A nanobody against an ACB domain-containing protein

A tryptophan sits on a loop at one side of this site, beside helices that present a mixture of lysines and hydrophobic side chains. The site belongs to a eukaryotic ACB domain-containing protein, and the binder was a 119-residue nanobody. All structures and binding outcomes here were computed, and none was checked by experiment.

Target sequence: MPKTFEEAAAAIKDWNPTNQPSNDDKLTIYALYKQATVGDNNTPRPGMFDLTGKAKHDAWTAKKGLSQEDAKAAYVAEVERQMSVYQ

Starting nanobody: QVQLVESGGGLVQAGGSLRLSCAASGSVSNVFANGWYRQAPGKQRELVAAITVDGNTVYADSVKGRFTISRDNAKNTVYLQMNSLKPGDTAVYYCNLQLFYHYRFTNYWGQGTQVTVSS

Predicted starting complex, target first:
């Protein structure tokens, strides 16, 4: 059975692979979670003093327009993909 | 819980060099980035240098060409090599660690190490 959104979120909480996901893959999971739980990013872009915050903001902004329902489905697929790729 | 242990600060003459180290202890996984920040009295904390786990770096304009950030992934340790030090580099230097853990980016900060550059 495919995971629900809630099951995928719970599964990744305990997930600690030996091979860590790339930063791009970390940002993708983050962005889909934010789009699924909050929706479109309407926050201002962080300044130069927040390198990580800029990356997170830009990744979430790139999901703009994806419905929360579709973002939940994409999140589940991405969690399953990353769990198969990173061991 | 992660703890950051900084070392290598101190007093140095202008033109001299120091190497700061910041070792992460505890269970460390899902590192996104490390950074070095500094704060002089009465001033805002400013970014000095950052390095992602993928090896990308960024430097403040005031330190480019003089400072080098590096990371030893096996030791979970980040370094800041500071060359050609100037009195204006005098500050408390703080290590930063950004993790991606439980869908969250979490910041950890070291206690700070004093760097004093005398003329």
């Amino acid at each position: 059975m495919p995971k629900t959104f809630e099951e995928a979120a719970a599964a990744i909480k305990d997930w600690n692979p030996t091979n860590q996901p790339s930063n791009d893959d970390k940002l993708t999971i983050y962005a889909l979670y934010k789009q699924a739980t909050v929706g479109d990013n309407n926050t201002p872009r962080p300044g130069m003093f927040d390198l990580t915050g800029k990356a997170k903001h830009d990744a979430w902004t790139a999901k703009k327009g994806l419905s929360q329902e579709d973002a939940k489905a994409a999140y589940v697929a991405e969690v399953e993909r990353q769990m198969s790729v990173y061991q | 819980q992660v703890q950051l242990v900084e070392s290598g600060g101190g007093l140095v003459q202008a033109g001299g060099s120091l190497r700061l180290s910041c070792a992460a202890s505890g269970s460390v996984s899902n590192v996104f980035a490390n950074g070095w920040y500094r704060q002089a009295p009465g001033k805002q904390r400013e970014l000095v240098a950052a390095i992602t786990v993928d090896g990308n770096t960024v430097y403040a304009d005031s330190v480019k060409g003089r400072f080098t950030i590096s990371r030893d992934n096996a030791k979970n340790t980040v370094y800041l090599q500071m060359n050609s030090l100037k009195p204006g580099d005098t500050a408390v230097y703080y290590c930063n660690l950004q993790l991606f853990y439980h869908y969250r980016f979490t910041n950890y900060w070291g206690q700070g190490t004093q760097v004093t550059v005398s003329s």

Numbering runs sequentially along each chain, without an antibody scheme. Mutations were always in the binder, and each variant was built on and compared with the baseline, the best design up to that point.

The first mutation was Phe32Pro, in CDR1. Phe32 had rested against the target's Asn23, Leu27 and Thr52, with a backbone hydrogen bond to Asn23. With proline there, the binder was predicted to grip far more loosely. No reliable pose emerged, perhaps because proline removes the aromatic ring and constrains the loop.

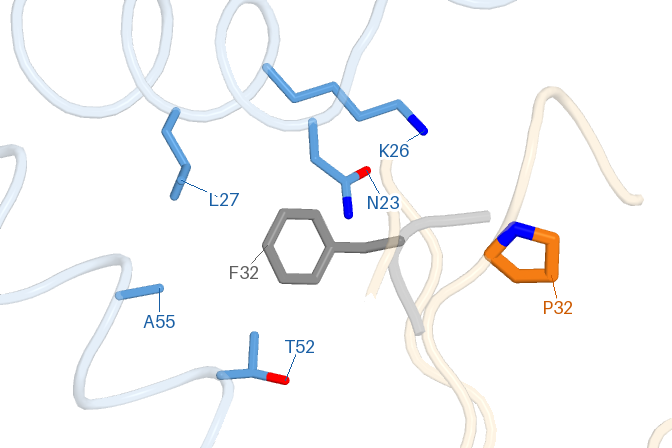
Phe32Pro on the earlier pose, with the old side chain gray, the new one orange, and target residues including Asn23, Leu27 and Thr52 blue. Throughout, dashed lines are the polar contacts of just the one model drawn; the text follows the consensus of the predictions, so the two can differ.

Tyr59Phe in CDR2 came with Tyr101Pro in CDR3; neither tyrosine had made steady target contact. The pair gave a likely better binder and became the baseline. Phe59 remained unengaged and Pro101 grazed the target's Lys26, but the pose shifted, bringing binder Phe32 against target Ala55 and binder Phe100 against target Asn23. Proline may have stiffened CDR3 usefully, though neither mutation was tested alone.

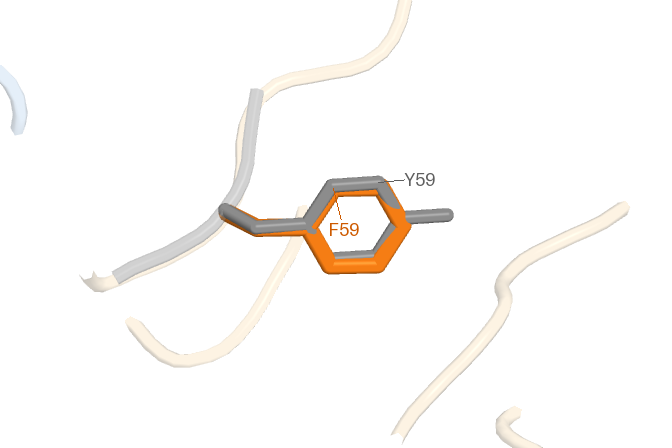
Tyr59Phe, with the old binder on the new pose and no target residue near enough to draw.

Phe59Gly was combined with Tyr103Arg. Phe59 had no steady partner, whereas Tyr103 in CDR3 lay against the target's Ile12, Trp15, Lys26 and Ile29 and hydrogen-bonded to Gln82. Predicted affinity fell sharply. In a shifted pose, Arg103 bonded to target Tyr33 and sat close to the like charge of Lys13. Repulsion and lost ring packing plausibly hurt, although Gly59 may have contributed.

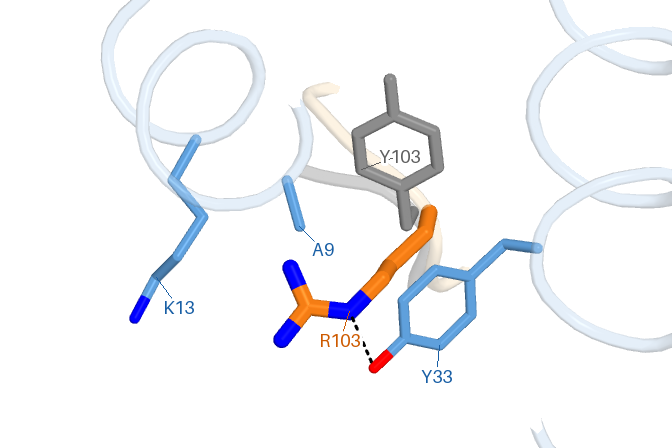
Tyr103Arg near target Ala9, Lys13 and Tyr33, with the old binder on the new pose.

Phe100Lys replaced a CDR3 ring that touched the target's Asn23, Lys26 and Leu27, at a position whose backbone also bonded to Lys26. It appeared strongly unfavorable to predicted binding, and the model found no dependable placement. A positive charge probably fits poorly between a leucine and another lysine.

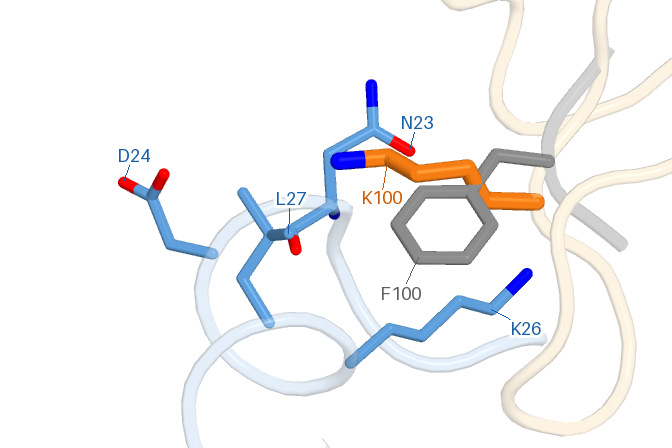
Phe100Lys beside target Asn23, Asp24, Lys26 and Leu27.

Phe100Tyr added just a hydroxyl to that same ring over target Asn23, Lys26 and Leu27. Its predicted effect was a large loss of affinity, again without a trustworthy pose. Together with the lysine result, this suggested a snug spot with little tolerance for a polar tip.

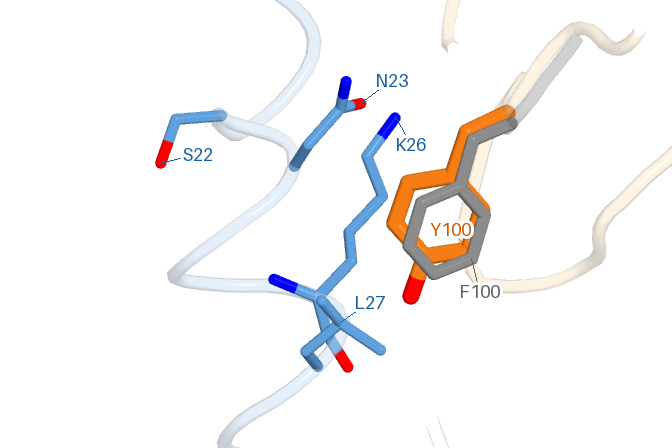
Phe100Tyr on the earlier pose, beside target Ser22, Asn23, Lys26 and Leu27.

Asn30Thr changed a CDR1 residue that leaned on the target's Gln20. Once it was made, the binder was expected to hold about as tightly as before, and the baseline stayed. Threonine kept the Gln20 contact, so the amide seemed dispensable.

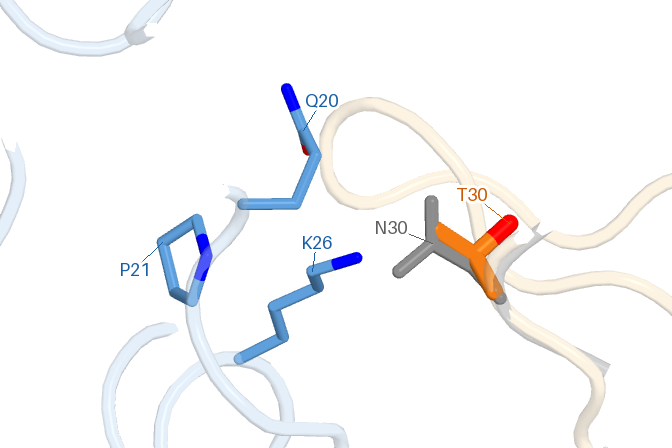
Asn30Thr near target Gln20, Pro21 and Lys26.

Asn30Leu, Val53Ile and Phe105Gly came together. Asn30 had touched target Gln20, Val53 in CDR2 had brushed Asn23, and Phe105 in CDR3 had covered Leu27, Thr52 and Lys56. The result was likely a poorer binder. The pose moved, Leu30 reached target Pro17, Pro21 and Lys26, and Ile53 made only glancing contacts. Gly105 had no steady partner, making the missing ring a plausible but unisolated cause.

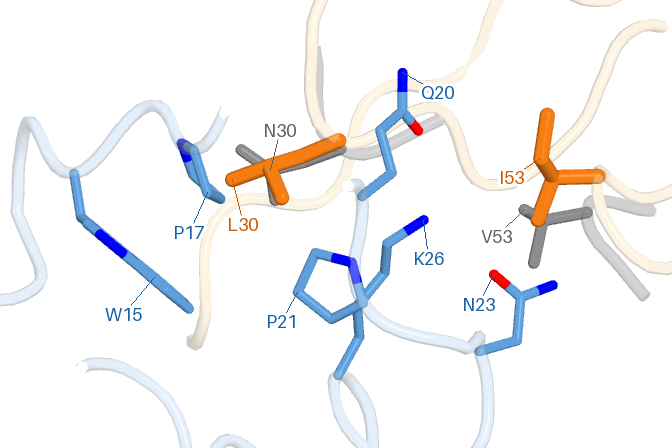
Asn30Leu and Val53Ile near target Pro17, Gln20, Pro21, Asn23 and Lys26, with the old binder on the new pose.

Tyr103Ile, on its own, replaced the ring lodged among the target's Ile12, Trp15, Lys26 and Ile29. Computed affinity went down. Ile103 met only target Tyr33 in a shifted pose, and the hydrogen bond to Gln82 was gone. Hydrophobicity alone evidently could not replace tyrosine's shape and hydroxyl.

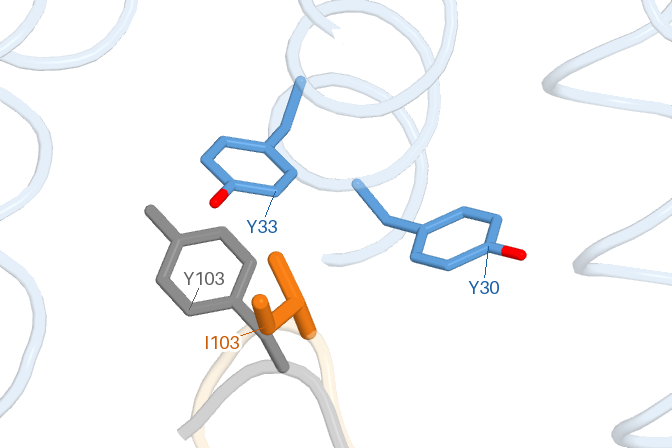
Tyr103Ile near target Tyr30 and Tyr33, with the old binder on the new pose.

The next variant carried Asn30Gly, Phe32Leu and Tyr103Trp. The old residues had touched, respectively, the target's Gln20, its Leu51, Thr52 and Ala55, and its pocket beside Trp15. The combination seemed highly unfavorable to modeled binding and yielded no credible pose. Shrinking one ring contact while enlarging another may have spoiled the fit, but the effects could not be separated.

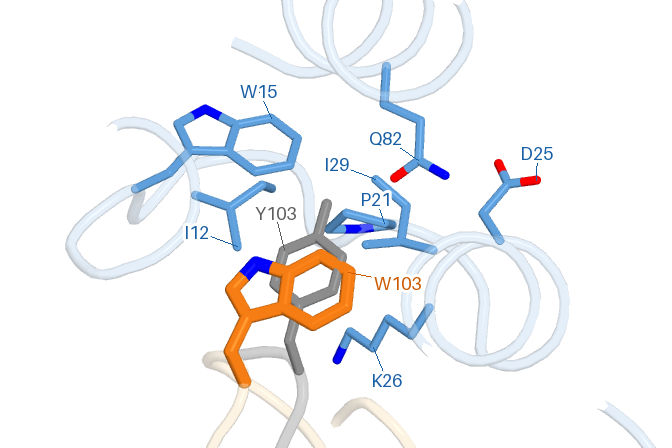
Tyr103Trp among target Ile12, Trp15, Lys26, Ile29 and Gln82.

Phe59Met and Tyr103Pro altered the unengaged CDR2 position and the tyrosine bonded to target Gln82. The pair was predicted to reduce affinity. The pose shifted, Met59 skimmed target Phe49, and Pro103 touched only Tyr33. As with isoleucine, leaving the tyrosine's pocket empty was a likely cost.

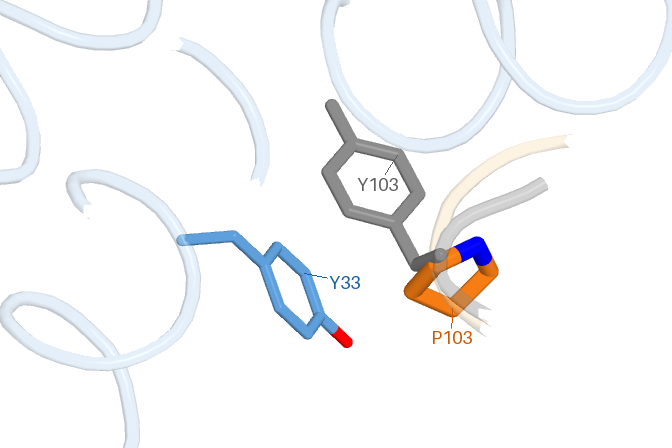
Tyr103Pro near target Tyr33, with the old binder on the new pose.

Phe32Ile and Phe100Met replaced the rings lying on target Leu51, Thr52 and Ala55 and on Asn23, Lys26 and Leu27. With both made, the predicted grip was much looser, and no convincing complex formed. Both replacements were hydrophobic, which hinted that flat aromatic shape mattered at one or both positions.

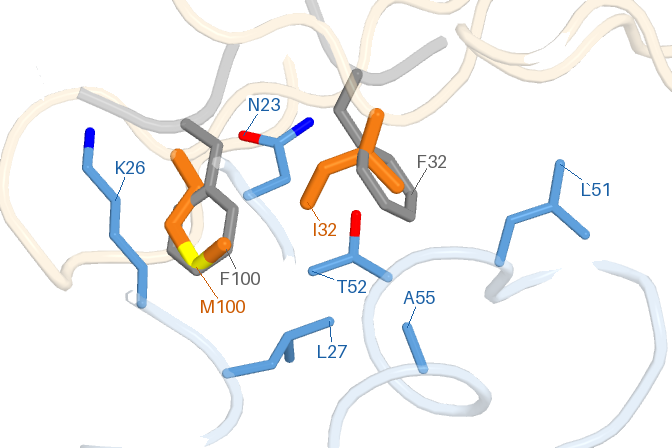
Phe32Ile and Phe100Met near target Asn23, Lys26, Leu27, Leu51, Thr52 and Ala55.

Gln98Ile changed a CDR3 residue resting on the target's Thr52. It gave what was likely a far better binder and became the baseline. Ile98 still lay against Thr52, and binder Val58 gained contact with target Met48. A nonpolar side chain may suit threonine's methyl group and nearby Leu51 better than an amide, although the contacts hardly explained so large a gain.

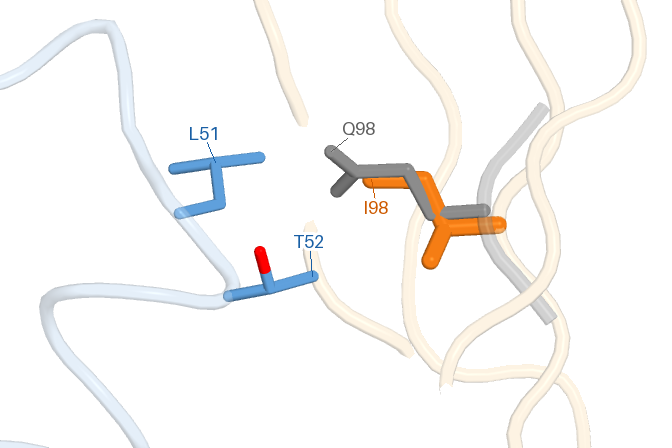
Gln98Ile beside target Leu51 and Thr52.

Tyr103Gln and Phe105Ile replaced the ring beside target Trp15 and the ring on Thr52 and Lys56. Under these mutations, predicted affinity dropped steeply. Gln103 retained only target Lys26 and Ile105 only Thr52, suggesting that the smaller side chains left too much surface uncovered.

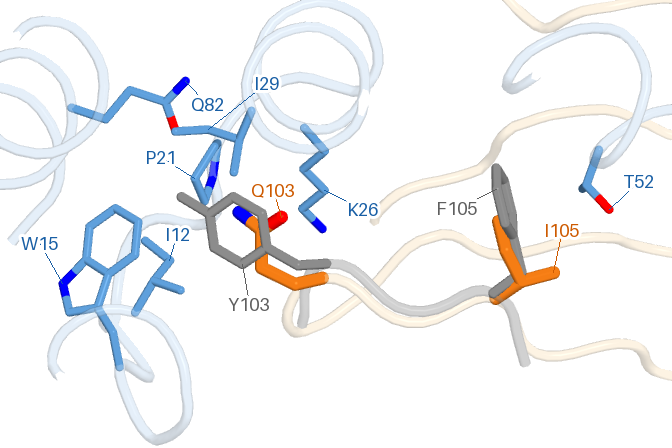
Tyr103Gln and Phe105Ile near target Ile12, Trp15, Lys26, Ile29, Thr52 and Gln82.

Phe59Gly returned, now with Phe105Leu. In this baseline Phe59 grazed target Met48, while Phe105 lay on Thr52 and Lys56. The pair appeared unfavorable to binding in the prediction. Leu105 kept both partners, but binder Phe32 lost target Leu51 and Thr52. Either the smaller leucine or a more flexible CDR2 could have unsettled that packing.

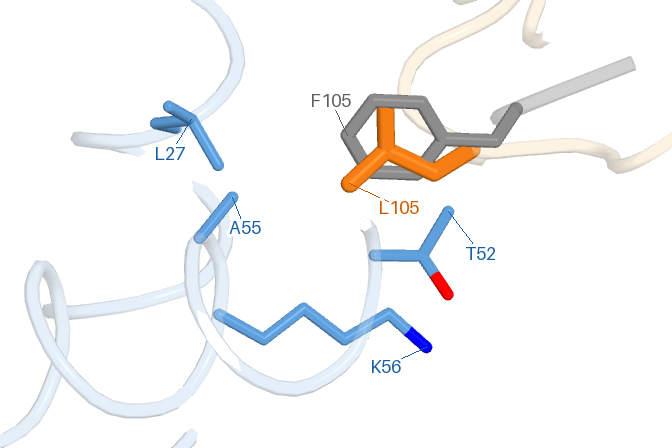
Phe105Leu beside target Leu27, Thr52, Ala55 and Lys56.

Asn30Ser, Asn34Asp and His102Asn were made together. Asn30 had touched target Gln20 and bonded to the Pro21 backbone, Asn34 in CDR1 had no steady partner, and His102 in CDR3 had bonded to Asn16 and Gln20. The set was predicted to enhance affinity and became the baseline. Ser30 hydrogen-bonded to target Lys26, while Asn102 kept histidine's partners and added a backbone bond to Gln20. Asp34 made no steady contact. Small polar groups may fit this edge well, but the credit could not be divided.

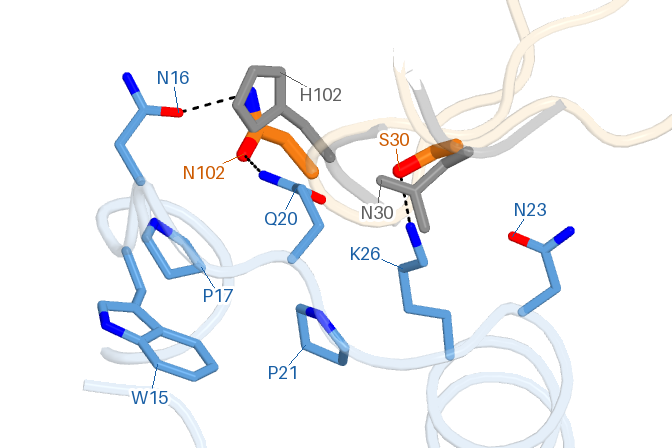
Asn30Ser and His102Asn near target Asn16, Gln20, Pro21 and Lys26.

Val31Ile enlarged a CDR1 residue whose backbone bonded to the target's Asn23. The modeled grip was about as tight as before, and the baseline was kept. The bond persisted, as might be expected of a contact that does not use the side chain.

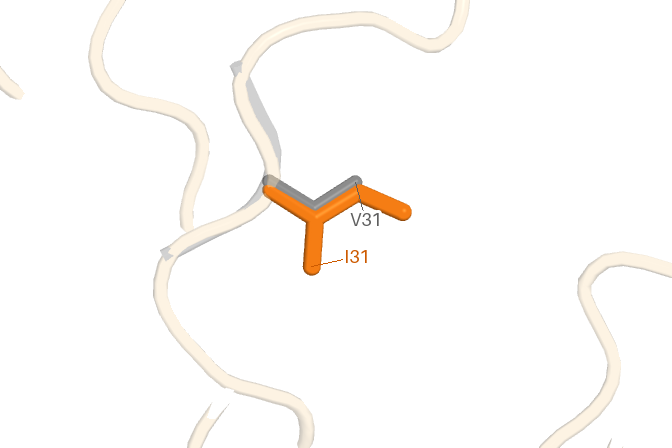
Val31Ile, with no target residue near enough to draw.

Val58Glu was paired with Asn102His. Val58 in CDR2 had rested on target Phe49, and Asn102 had bonded to Asn16 and Gln20. This was likely a poorer binder. His102 kept those bonds, while Glu58 traded target Phe49 for Met48 and a salt bridge with Lys54. The bridge may not have repaid the cost of placing a charge by a hydrophobic loop, though the histidine could also have contributed.

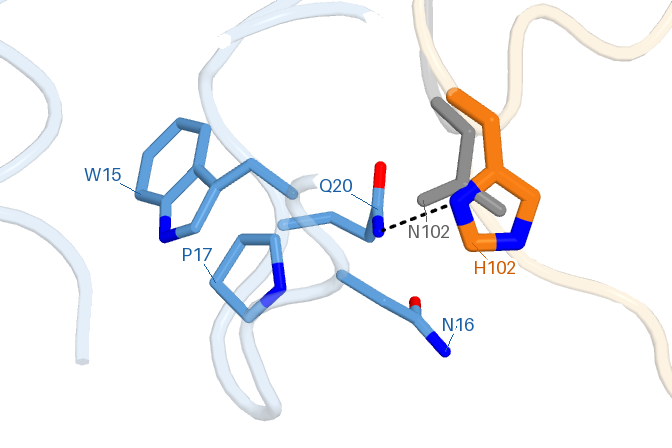
Asn102His near target Trp15, Asn16, Pro17 and Gln20.

The best design overall carried Asn30Ser, Asn34Asp, Tyr59Phe, Gln98Ile, Tyr101Pro and His102Asn. It was predicted to bind far better than the starting nanobody, with a confidently modeled interface.

Final nanobody: QVQLVESGGGLVQAGGSLRLSCAASGSVSSVFADGWYRQAPGKQRELVAAITVDGNTVFADSVKGRFTISRDNAKNTVYLQMNSLKPGDTAVYYCNLILFPNYRFTNYWGQGTQVTVSS

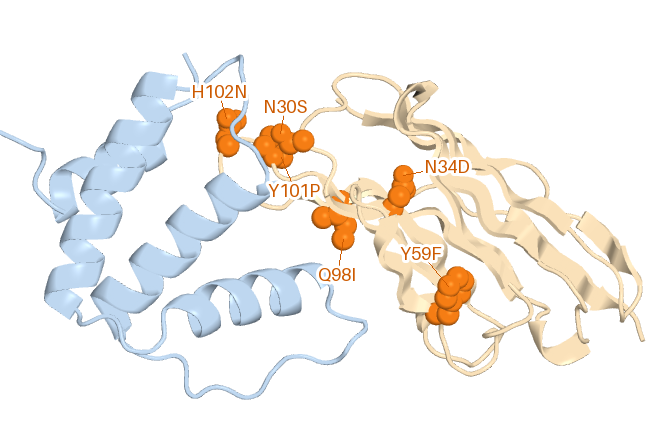
The final complex, with the target pale blue, the binder pale orange and side chains differing from the start as orange spheres.

The predictions favor a binder that meets this target with aromatic rings: Phe32 on the target's Leu51, Thr52 and Ala55, Phe100 on its Asn23, Lys26 and Leu27, and Tyr103 among its Ile12, Trp15, Lys26 and Ile29, within bonding reach of Gln82. Phe105 on target Thr52 and Lys56 also looks worth keeping, though it was never changed alone. They favor nonpolar isoleucine at binder position 98 against target Thr52, and the best design covers target Phe49 with Val58 and framework Leu47. At the polar edge, small hydrogen-bonding side chains at binder positions 30 and 102 suit the target's Lys26, Asn16 and Gln20, while position 31 accepts valine or isoleucine. The predictions argue against shrinking the rings, putting proline at 32 or a polar tip at 100, and bringing positive charge near the target's Lys13 or Lys26.